Design review of a minibinder against a Tepidiphilus chemotaxis signal transduction protein

The target is a chemotaxis signal transduction protein from Tepidiphilus, possibly a single domain of it, with this sequence: MARRTSLREFQERLAERLAQASAARTEHWLVLPAAGHRLLLPLTDASAIANEFTLAPVPRAPACYRGLANVRGNLIGVVDLCWLENHTPTQRSKRAQLLVLATRLIENTALLLPEAVGLRPLESFTPMEHPLSRPWHVRAYRAPDDDRPCILIDASRLITDPLFYGIDSGSSLLGSS

The starting design is a minibinder of 69 residues: MITDEELLEAVLEYEKRFGKKNAEKALEALFKKLSREELNEFVEYIQELFPDARPSSILYFLLKYNASQ

Computed backbone of the complex, before any changes:
Amino acid sequence: MARRTSLREFQERLAERLAQASAARTEHWLVLPAAGHRLLLPLTDASAIANEFTLAPVPRAPACYRGLANVRGNLIGVVDLCWLENHTPTQRSKRAQLLVLATRLIENTALLLPEAVGLRPLESFTPMEHPLSRPWHVRAYRAPDDDRPCILIDASRLITDPLFYGIDSGSSLLGSS
Amino acid sequence: MITDEELLEAVLEYEKRFGKKNAEKALEALFKKLSREELNEFVEYIQELFPDARPSSILYFLLKYNASQ
Repeated sequence: MARRTSLREFQERLAERLAQASAARTEHWLVLPAAGHRLLLPLTDASAIANEFTLAPVPRAPACYRGLANVRGNLIGVVDLCWLENHTPTQRSKRAQLLVLATRLIENTALLLPEAVGLRPLESFTPMEHPLSRPWHVRAYRAPDDDRPCILIDASRLITDPLFYGIDSGSSLLGSS
Repeated sequence: MITDEELLEAVLEYEKRFGKKNAEKALEALFKKLSREELNEFVEYIQELFPDARPSSILYFLLKYNASQ
């Protein structure tokens, strides 16, 4: 169970583990709160977490792009994961975080999360049946202490999906290119 | 004020990732959506918020976010 009262300490330790994850086995999943449910991502698919940031909107960018942020001196493009999941913009609070994706997947890109990420061992999850509604959803799991589904996502599918770039069948301004 | 060299640098960075044809399309799409003056205004705005941001990096993200056909 993630502890909110020790968020700063958790975030510092998570950042240390992420910095060391380049050689790490995929023994843990990140738990991403998004869109009223939880998503799971292998620890090695993230390179950093930022909990303090300013978003600068990009003119005429698709709704999924929340803007640009500076993370440790690097300009980072920020994509709204909740928007991708169900077209509900992430409500910014002081608990919002950026999850910077691993550079082997995509450069200078982060996911906007409404709340702090969790970290859990893979063996704490058991498969469950639950509808998968997005091309990047792989499989649903249940955590031992929560009946809500956790959906494993494939980052490669996510970052190559047209929706990640604001391209969908309903976008008449951009077409289906 | 953005320079042609800074814009070229951004286009070349895009080309490294997405190829020459896509870079040409992205640049064309960008200028159909935003004038040179609008690009200058955006770069200045980002630099007020993030003083260390290089114009070429900012322009690269505009190519990424606005590239579509």

All structures here are modeled, and every effect on binding is a prediction drawn from them, not a measurement.

The first mutant, Gln69Ser, is predicted to be neutral. Residue 69 is the last in the binder, in a loop just beyond helix 4, and neither glutamine nor serine keeps a steady contact with the target there. Exchanging one uncharged polar side chain for a shorter one at a chain end would be expected to matter little. The starting sequence remains the working design.

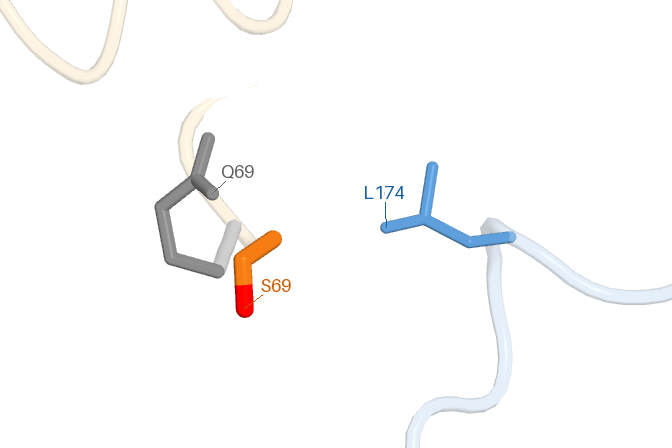
Gln69Ser near target Leu174, with the old binder laid onto the new pose; in the close-ups the old side chain is gray, the new one orange and the target's residues blue. Throughout, dashed lines are the polar contacts of just the one model drawn; the text follows the consensus of the predictions, so the two can differ.

Leu34Thr also comes out neutral by the score. From the binder loop that leads into helix 3, Leu34 rests against target Pro59 and Arg60. The smaller, more polar threonine only grazes Arg60, and binder Leu62 loses its contact with Pro59 as well. Since this thinner packing carries no clear predicted cost, the leucine probably contributes little at this edge of the interface. The change is not kept.

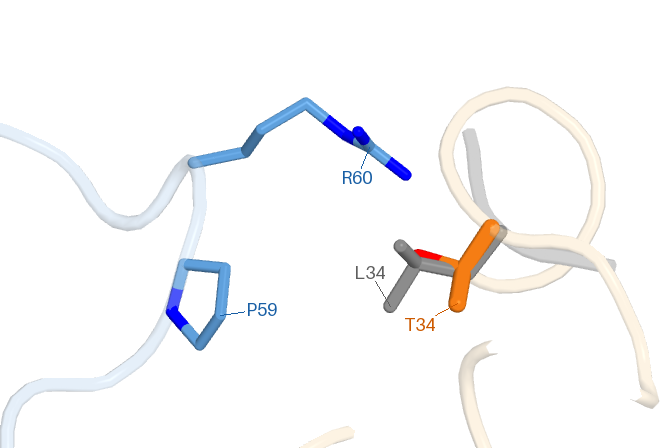
Leu34Thr beside target Pro59 and Arg60.

Leu49Ala is predicted to be deleterious. Leu49, in binder helix 3, lies against target Ala56, and with alanine in its place the model no longer settles on a reliable pose for the complex. A methyl group cannot reach as far or bury as much surface as leucine. The lost bulk may have mattered for the contact with Ala56 or for the binder's own packing, but an uncertain pose cannot distinguish the two. Leu49 stays.

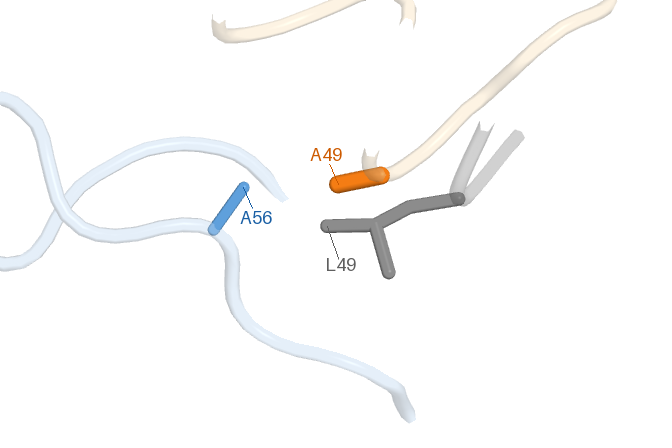
Leu49Ala beside target Ala56.

One helical turn earlier, Tyr45His makes no appreciable difference to the score. Binder Tyr45 covers target Ala56 and Pro57, whereas histidine forms no lasting contact. Elsewhere, binder Ile46 picks up target Leu68, while binder Phe50 lets go of Thr54 and binder Leu62 of Pro59. The new nonpolar contact may offset the losses, or the tyrosine ring may simply be dispensable. The working design keeps its tyrosine.

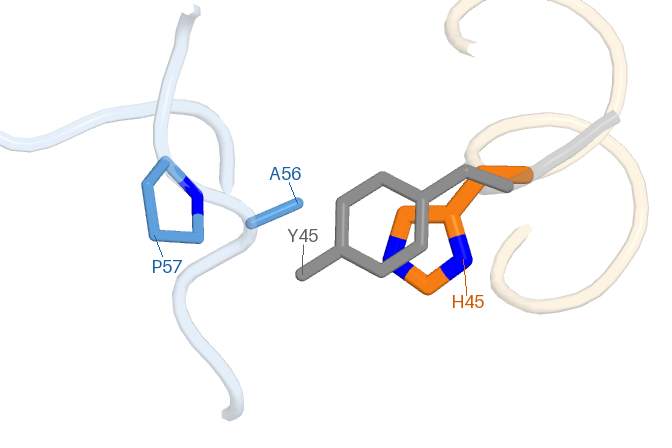
Tyr45His beside target Ala56 and Pro57.

The Glu38Tyr mutant is inferior by the score. Glu38, also in binder helix 3, forms a salt bridge with target Arg60, and the mutant cannot be placed on the target with confidence. The change both removes the negative charge that complements the arginine and introduces a bulky ring. Either could be responsible, so the result does not establish that the salt bridge itself is essential. Glutamate is retained.

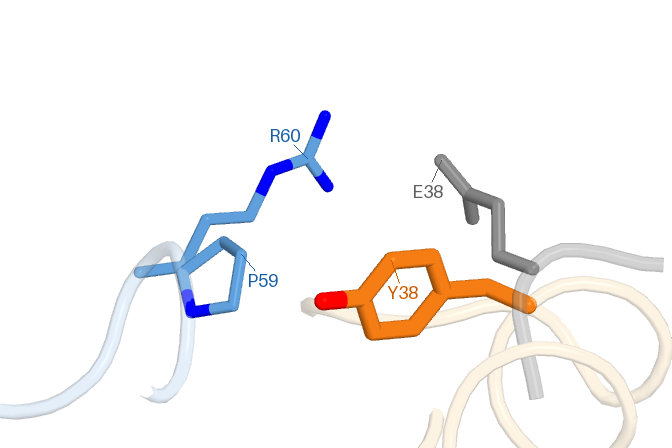
Glu38Tyr beside target Pro59 and Arg60.

Tyr65Asn, in binder helix 4, is predicted to be deleterious. The binder's tyrosine sits among target Val58, Ala61, Leu68 and the target's own Tyr65, and it hydrogen-bonds to the backbone of target Gly67 and Val78. With asparagine, no dependable pose emerges. These surroundings are largely hydrophobic, and a short amide would probably leave them underfilled while bringing polar atoms into a place that is hard to solvate. The change is dropped.

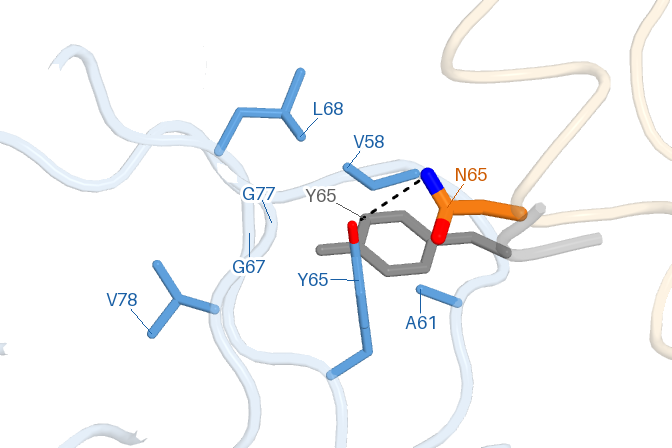
Binder Tyr65Asn among target Val58, Ala61, Tyr65, Gly67, Leu68, Gly77 and Val78.

Phe50Ser is likewise inferior to the working design by the score. Phe50 projects from the binder loop after helix 3 and spreads over target Thr54, Ala56, Leu68, Ala69, Asn70 and Leu75. The serine mutant leaves the binder's placement uncertain. A small hydroxyl side chain cannot cover a patch this broad, particularly the target's leucines, which suggests that the phenyl ring is one of the anchors of the interface. Phe50 is kept.

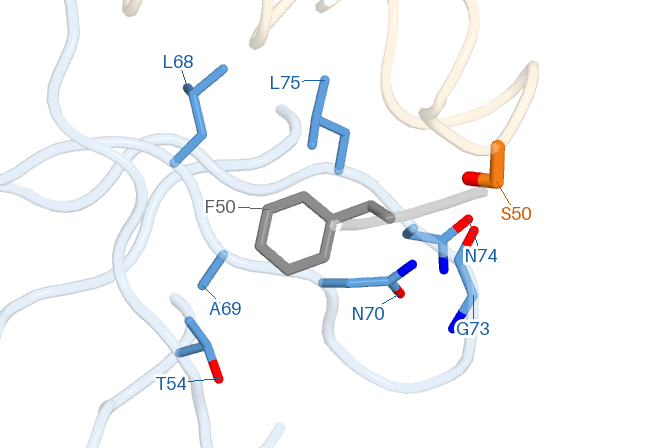
Phe50Ser, with the mutant laid onto the earlier design's pose, near target Thr54, Leu68, Ala69, Asn70 and Leu75.

For Asn66Gln, the predicted effect is neutral. Asn66, in binder helix 4, only brushes target Pro59 and Arg60. Glutamine carries the same amide on a longer arm and extends to Val58 and Ala61 too, but all of its contacts remain glancing. Extra reach without firm packing appears to add nothing, and the working design is still the starting sequence.

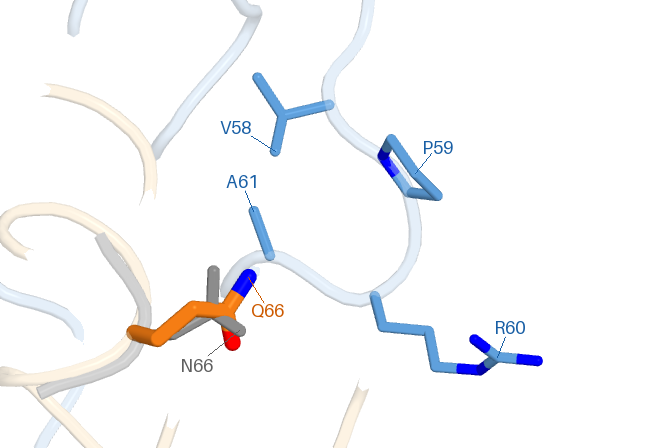
Asn66Gln beside target Val58, Pro59, Arg60 and Ala61.

Binder Tyr65Met is predicted to be strongly beneficial. Methionine keeps the packing against target Val58, Tyr65 and Leu68 and adds Gly77. It gives up the contact with Ala61 and the tyrosine's hydrogen bonds to the Gly67 and Val78 backbone. Nearby, binder Ile46 comes onto target Leu68, and binder Leu62 leaves Pro59.

Taken with the asparagine result, this suggests that the site wants a nonpolar side chain of substantial length, and that fit matters more than hydrogen bonding. A flexible thioether may follow the shape of the pocket more easily than a rigid ring, without having to bury a hydroxyl. This mutant becomes the working design.

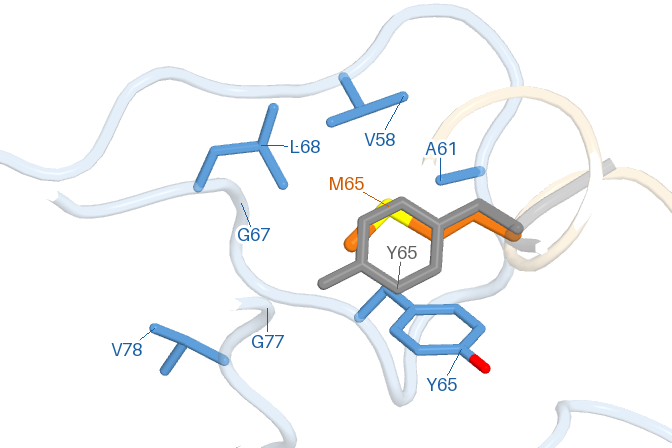
Binder Tyr65Met among target Val58, Ala61, Tyr65, Gly67, Leu68, Gly77 and Val78.

On that background, Leu34Phe is superior by the score. Phenylalanine in this binder loop meets the same target residues as leucine, Pro59 and Arg60, so the identity of the partners does not explain the gain. A flat aromatic face can lie well against a proline ring and along an arginine side chain, and that may be its advantage. This reading also fits the earlier threonine mutant, since leucine could offer little that is worth losing while a ring offers something more. Phe34 joins Met65 in the working design.

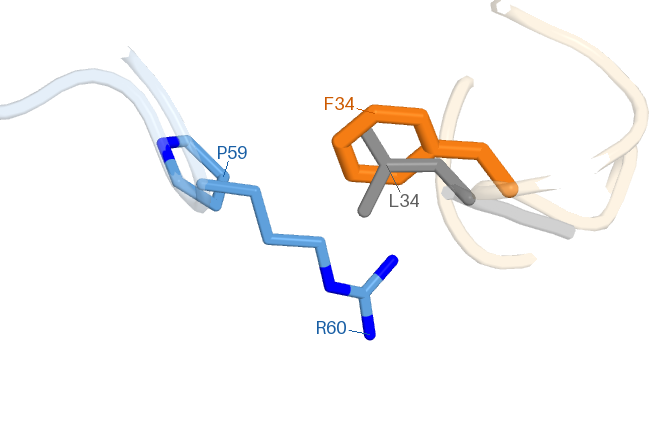
Leu34Phe beside target Pro59 and Arg60.

Lys64Ile is predicted to be neutral. In the working design, Lys64 of binder helix 4 leans on target Tyr165. Isoleucine preserves that contact and adds target Tyr65. In the same model, binder Arg17 gains packing against target Ile106 and Tyr165, along with a hydrogen bond to the latter. These additions bring no clear improvement, perhaps because the hydrocarbon part of lysine already serves Tyr165 well enough. The change is not carried forward.

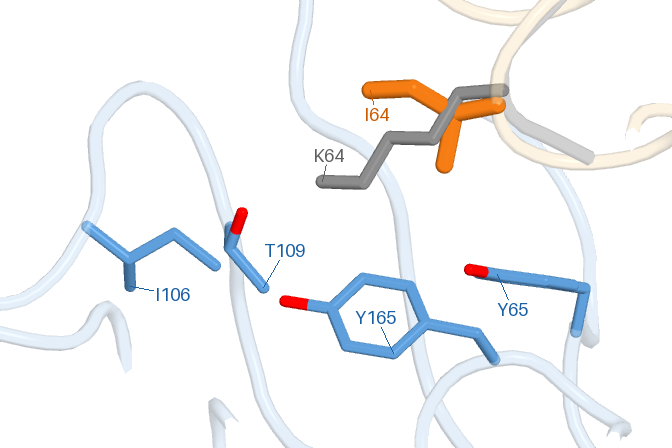
Lys64Ile near target Tyr65, Ile106, Thr109 and Tyr165.

The Leu39Met change is predicted to be beneficial. Neither leucine nor methionine at this position in binder helix 3 is in steady contact with the target, so any effect is presumably indirect. In the mutant, binder Asn66 gains a hydrogen bond to the backbone of target Pro59, binder Met65 sits against Gly77, and the salt bridge between binder Glu38 and target Arg60 disappears. Methionine may adjust how the binder's helices pack together and present their side chains, though the contacts do not settle the cause. They do show that a design can improve without that salt bridge. The working design now carries Phe34, Met39 and Met65.

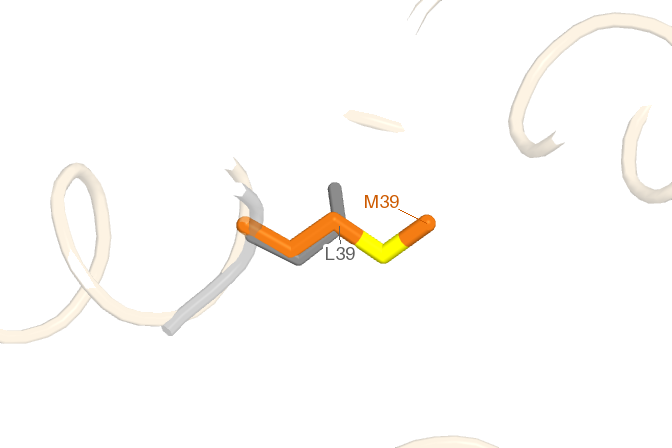
Leu39Met, with no target residue close enough to be drawn.

Phe42Val is far inferior by the score. From binder helix 3, Phe42 packs against target Val58 and Pro59, and valine reaches only the proline. The effects spread across the interface, as binder Phe18 and Lys64 both lose target Tyr165 and binder Met65 loses Gly77. Some contacts of the starting design return, namely binder Glu38 with Arg60 and binder Phe50 with Ala56, and binder Tyr45 forms a hydrogen bond to the Pro57 backbone, but these do not compensate. The large ring probably both covers Val58 and sets the way the binder is seated. Valine is also less suited to a helix. Phe42 remains.

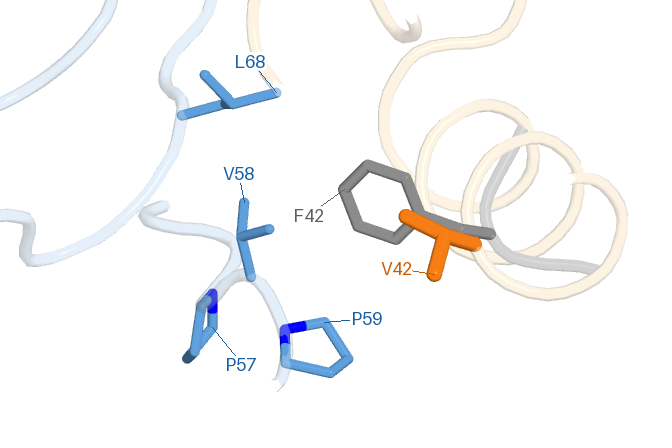
Phe42Val near target Pro57, Val58, Pro59 and Leu68.

Met65Tyr, which restores the binder's original residue, is predicted to be strongly deleterious. Tyrosine touches all of methionine's partners, target Val58, Tyr65, Leu68 and Gly77, and adds Ala61 and a hydrogen bond to the Val78 backbone. However, binder Phe50 loses its packing on target Leu68. One possible reading is that the rigid ring is accommodated at the expense of the neighboring anchor. The preference for methionine thus holds with Phe34 and Met39 present, even though tyrosine has the longer list of contacts. The working design keeps Met65.

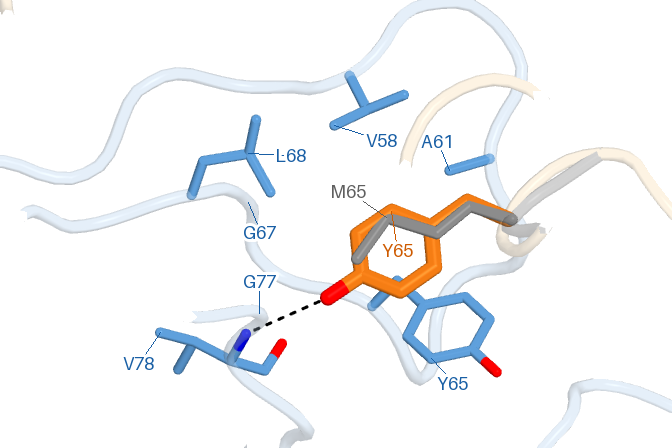
Binder Met65Tyr among target Val58, Ala61, Tyr65, Gly67, Leu68, Gly77 and Val78.

Gln69Lys leaves the score essentially where it was. Like glutamine and serine, lysine at the binder's C-terminus finds no stable partner on the target. The position seems indifferent to these polar side chains, even when one adds a positive charge. The change is set aside.

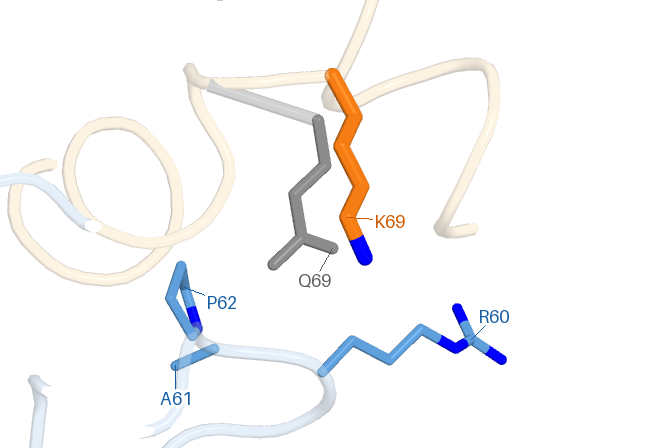
Gln69Lys near target Arg60, Ala61 and Pro62.

The predicted effect of Arg17Ala is neutral. Arg17, in binder helix 1, lies against target Glu107 and forms a salt bridge with it, and alanine makes no steady contact in its place. A charge pair at the rim of an interface competes with water and restrains a flexible side chain, which may be why this one can go at little cost. Alanine offers no advantage either, and Arg17 stays.

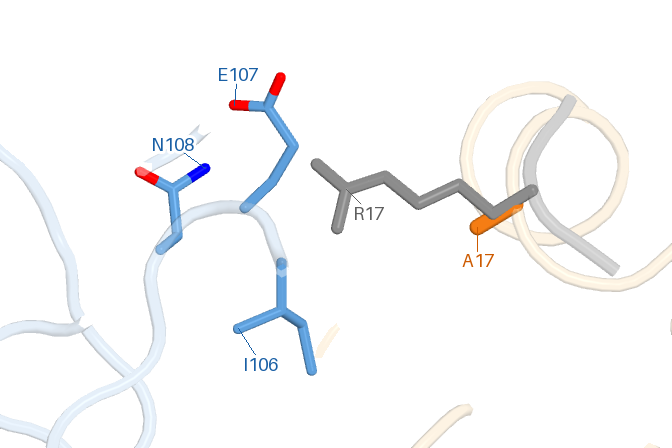
Arg17Ala near target Ile106, Glu107 and Asn108.

The best design overall combines Tyr65Met, Leu34Phe and Leu39Met. It is far superior to the starting design by the score, and its interface is modeled with confidence.

Its sequence is: MITDEELLEAVLEYEKRFGKKNAEKALEALFKKFSREEMNEFVEYIQELFPDARPSSILYFLLKMNASQ

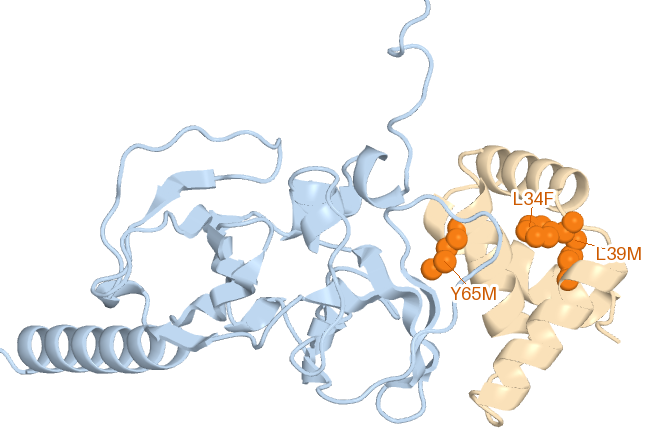
The final complex, with the target in pale blue, the binder in pale orange and the side chains that differ from the start as orange spheres.

The predictions favor a binder that covers the target's hydrophobic surface around Val58, Pro59, Leu68, Leu75 and Gly77 with well-fitted nonpolar side chains. The clearest preference is for a long, flexible methionine at binder position 65, against target Val58, Tyr65, Leu68 and Gly77. Large aromatic residues are favored at binder position 42, over Val58 and Pro59, and at position 50, over Thr54, Leu68, Ala69, Asn70 and Leu75. Phenylalanine at binder position 34 suits target Pro59 and Arg60, and methionine at 39 appears to help from behind the contact surface. Binder Ile46, Ile58 and Phe61 also pack on the target's leucines, although no mutant tests them.

The predictions argue against tyrosine or asparagine at binder position 65, against the smaller side chains tried at 42, 49 and 50, and against tyrosine at 38. Binder positions 17, 45, 64, 66 and 69 tolerate the changes tried without gaining from them. Added hydrogen bonds and salt bridges are no reliable guide to improvement here, and the predictions do not favor pursuing them at the expense of close hydrophobic packing.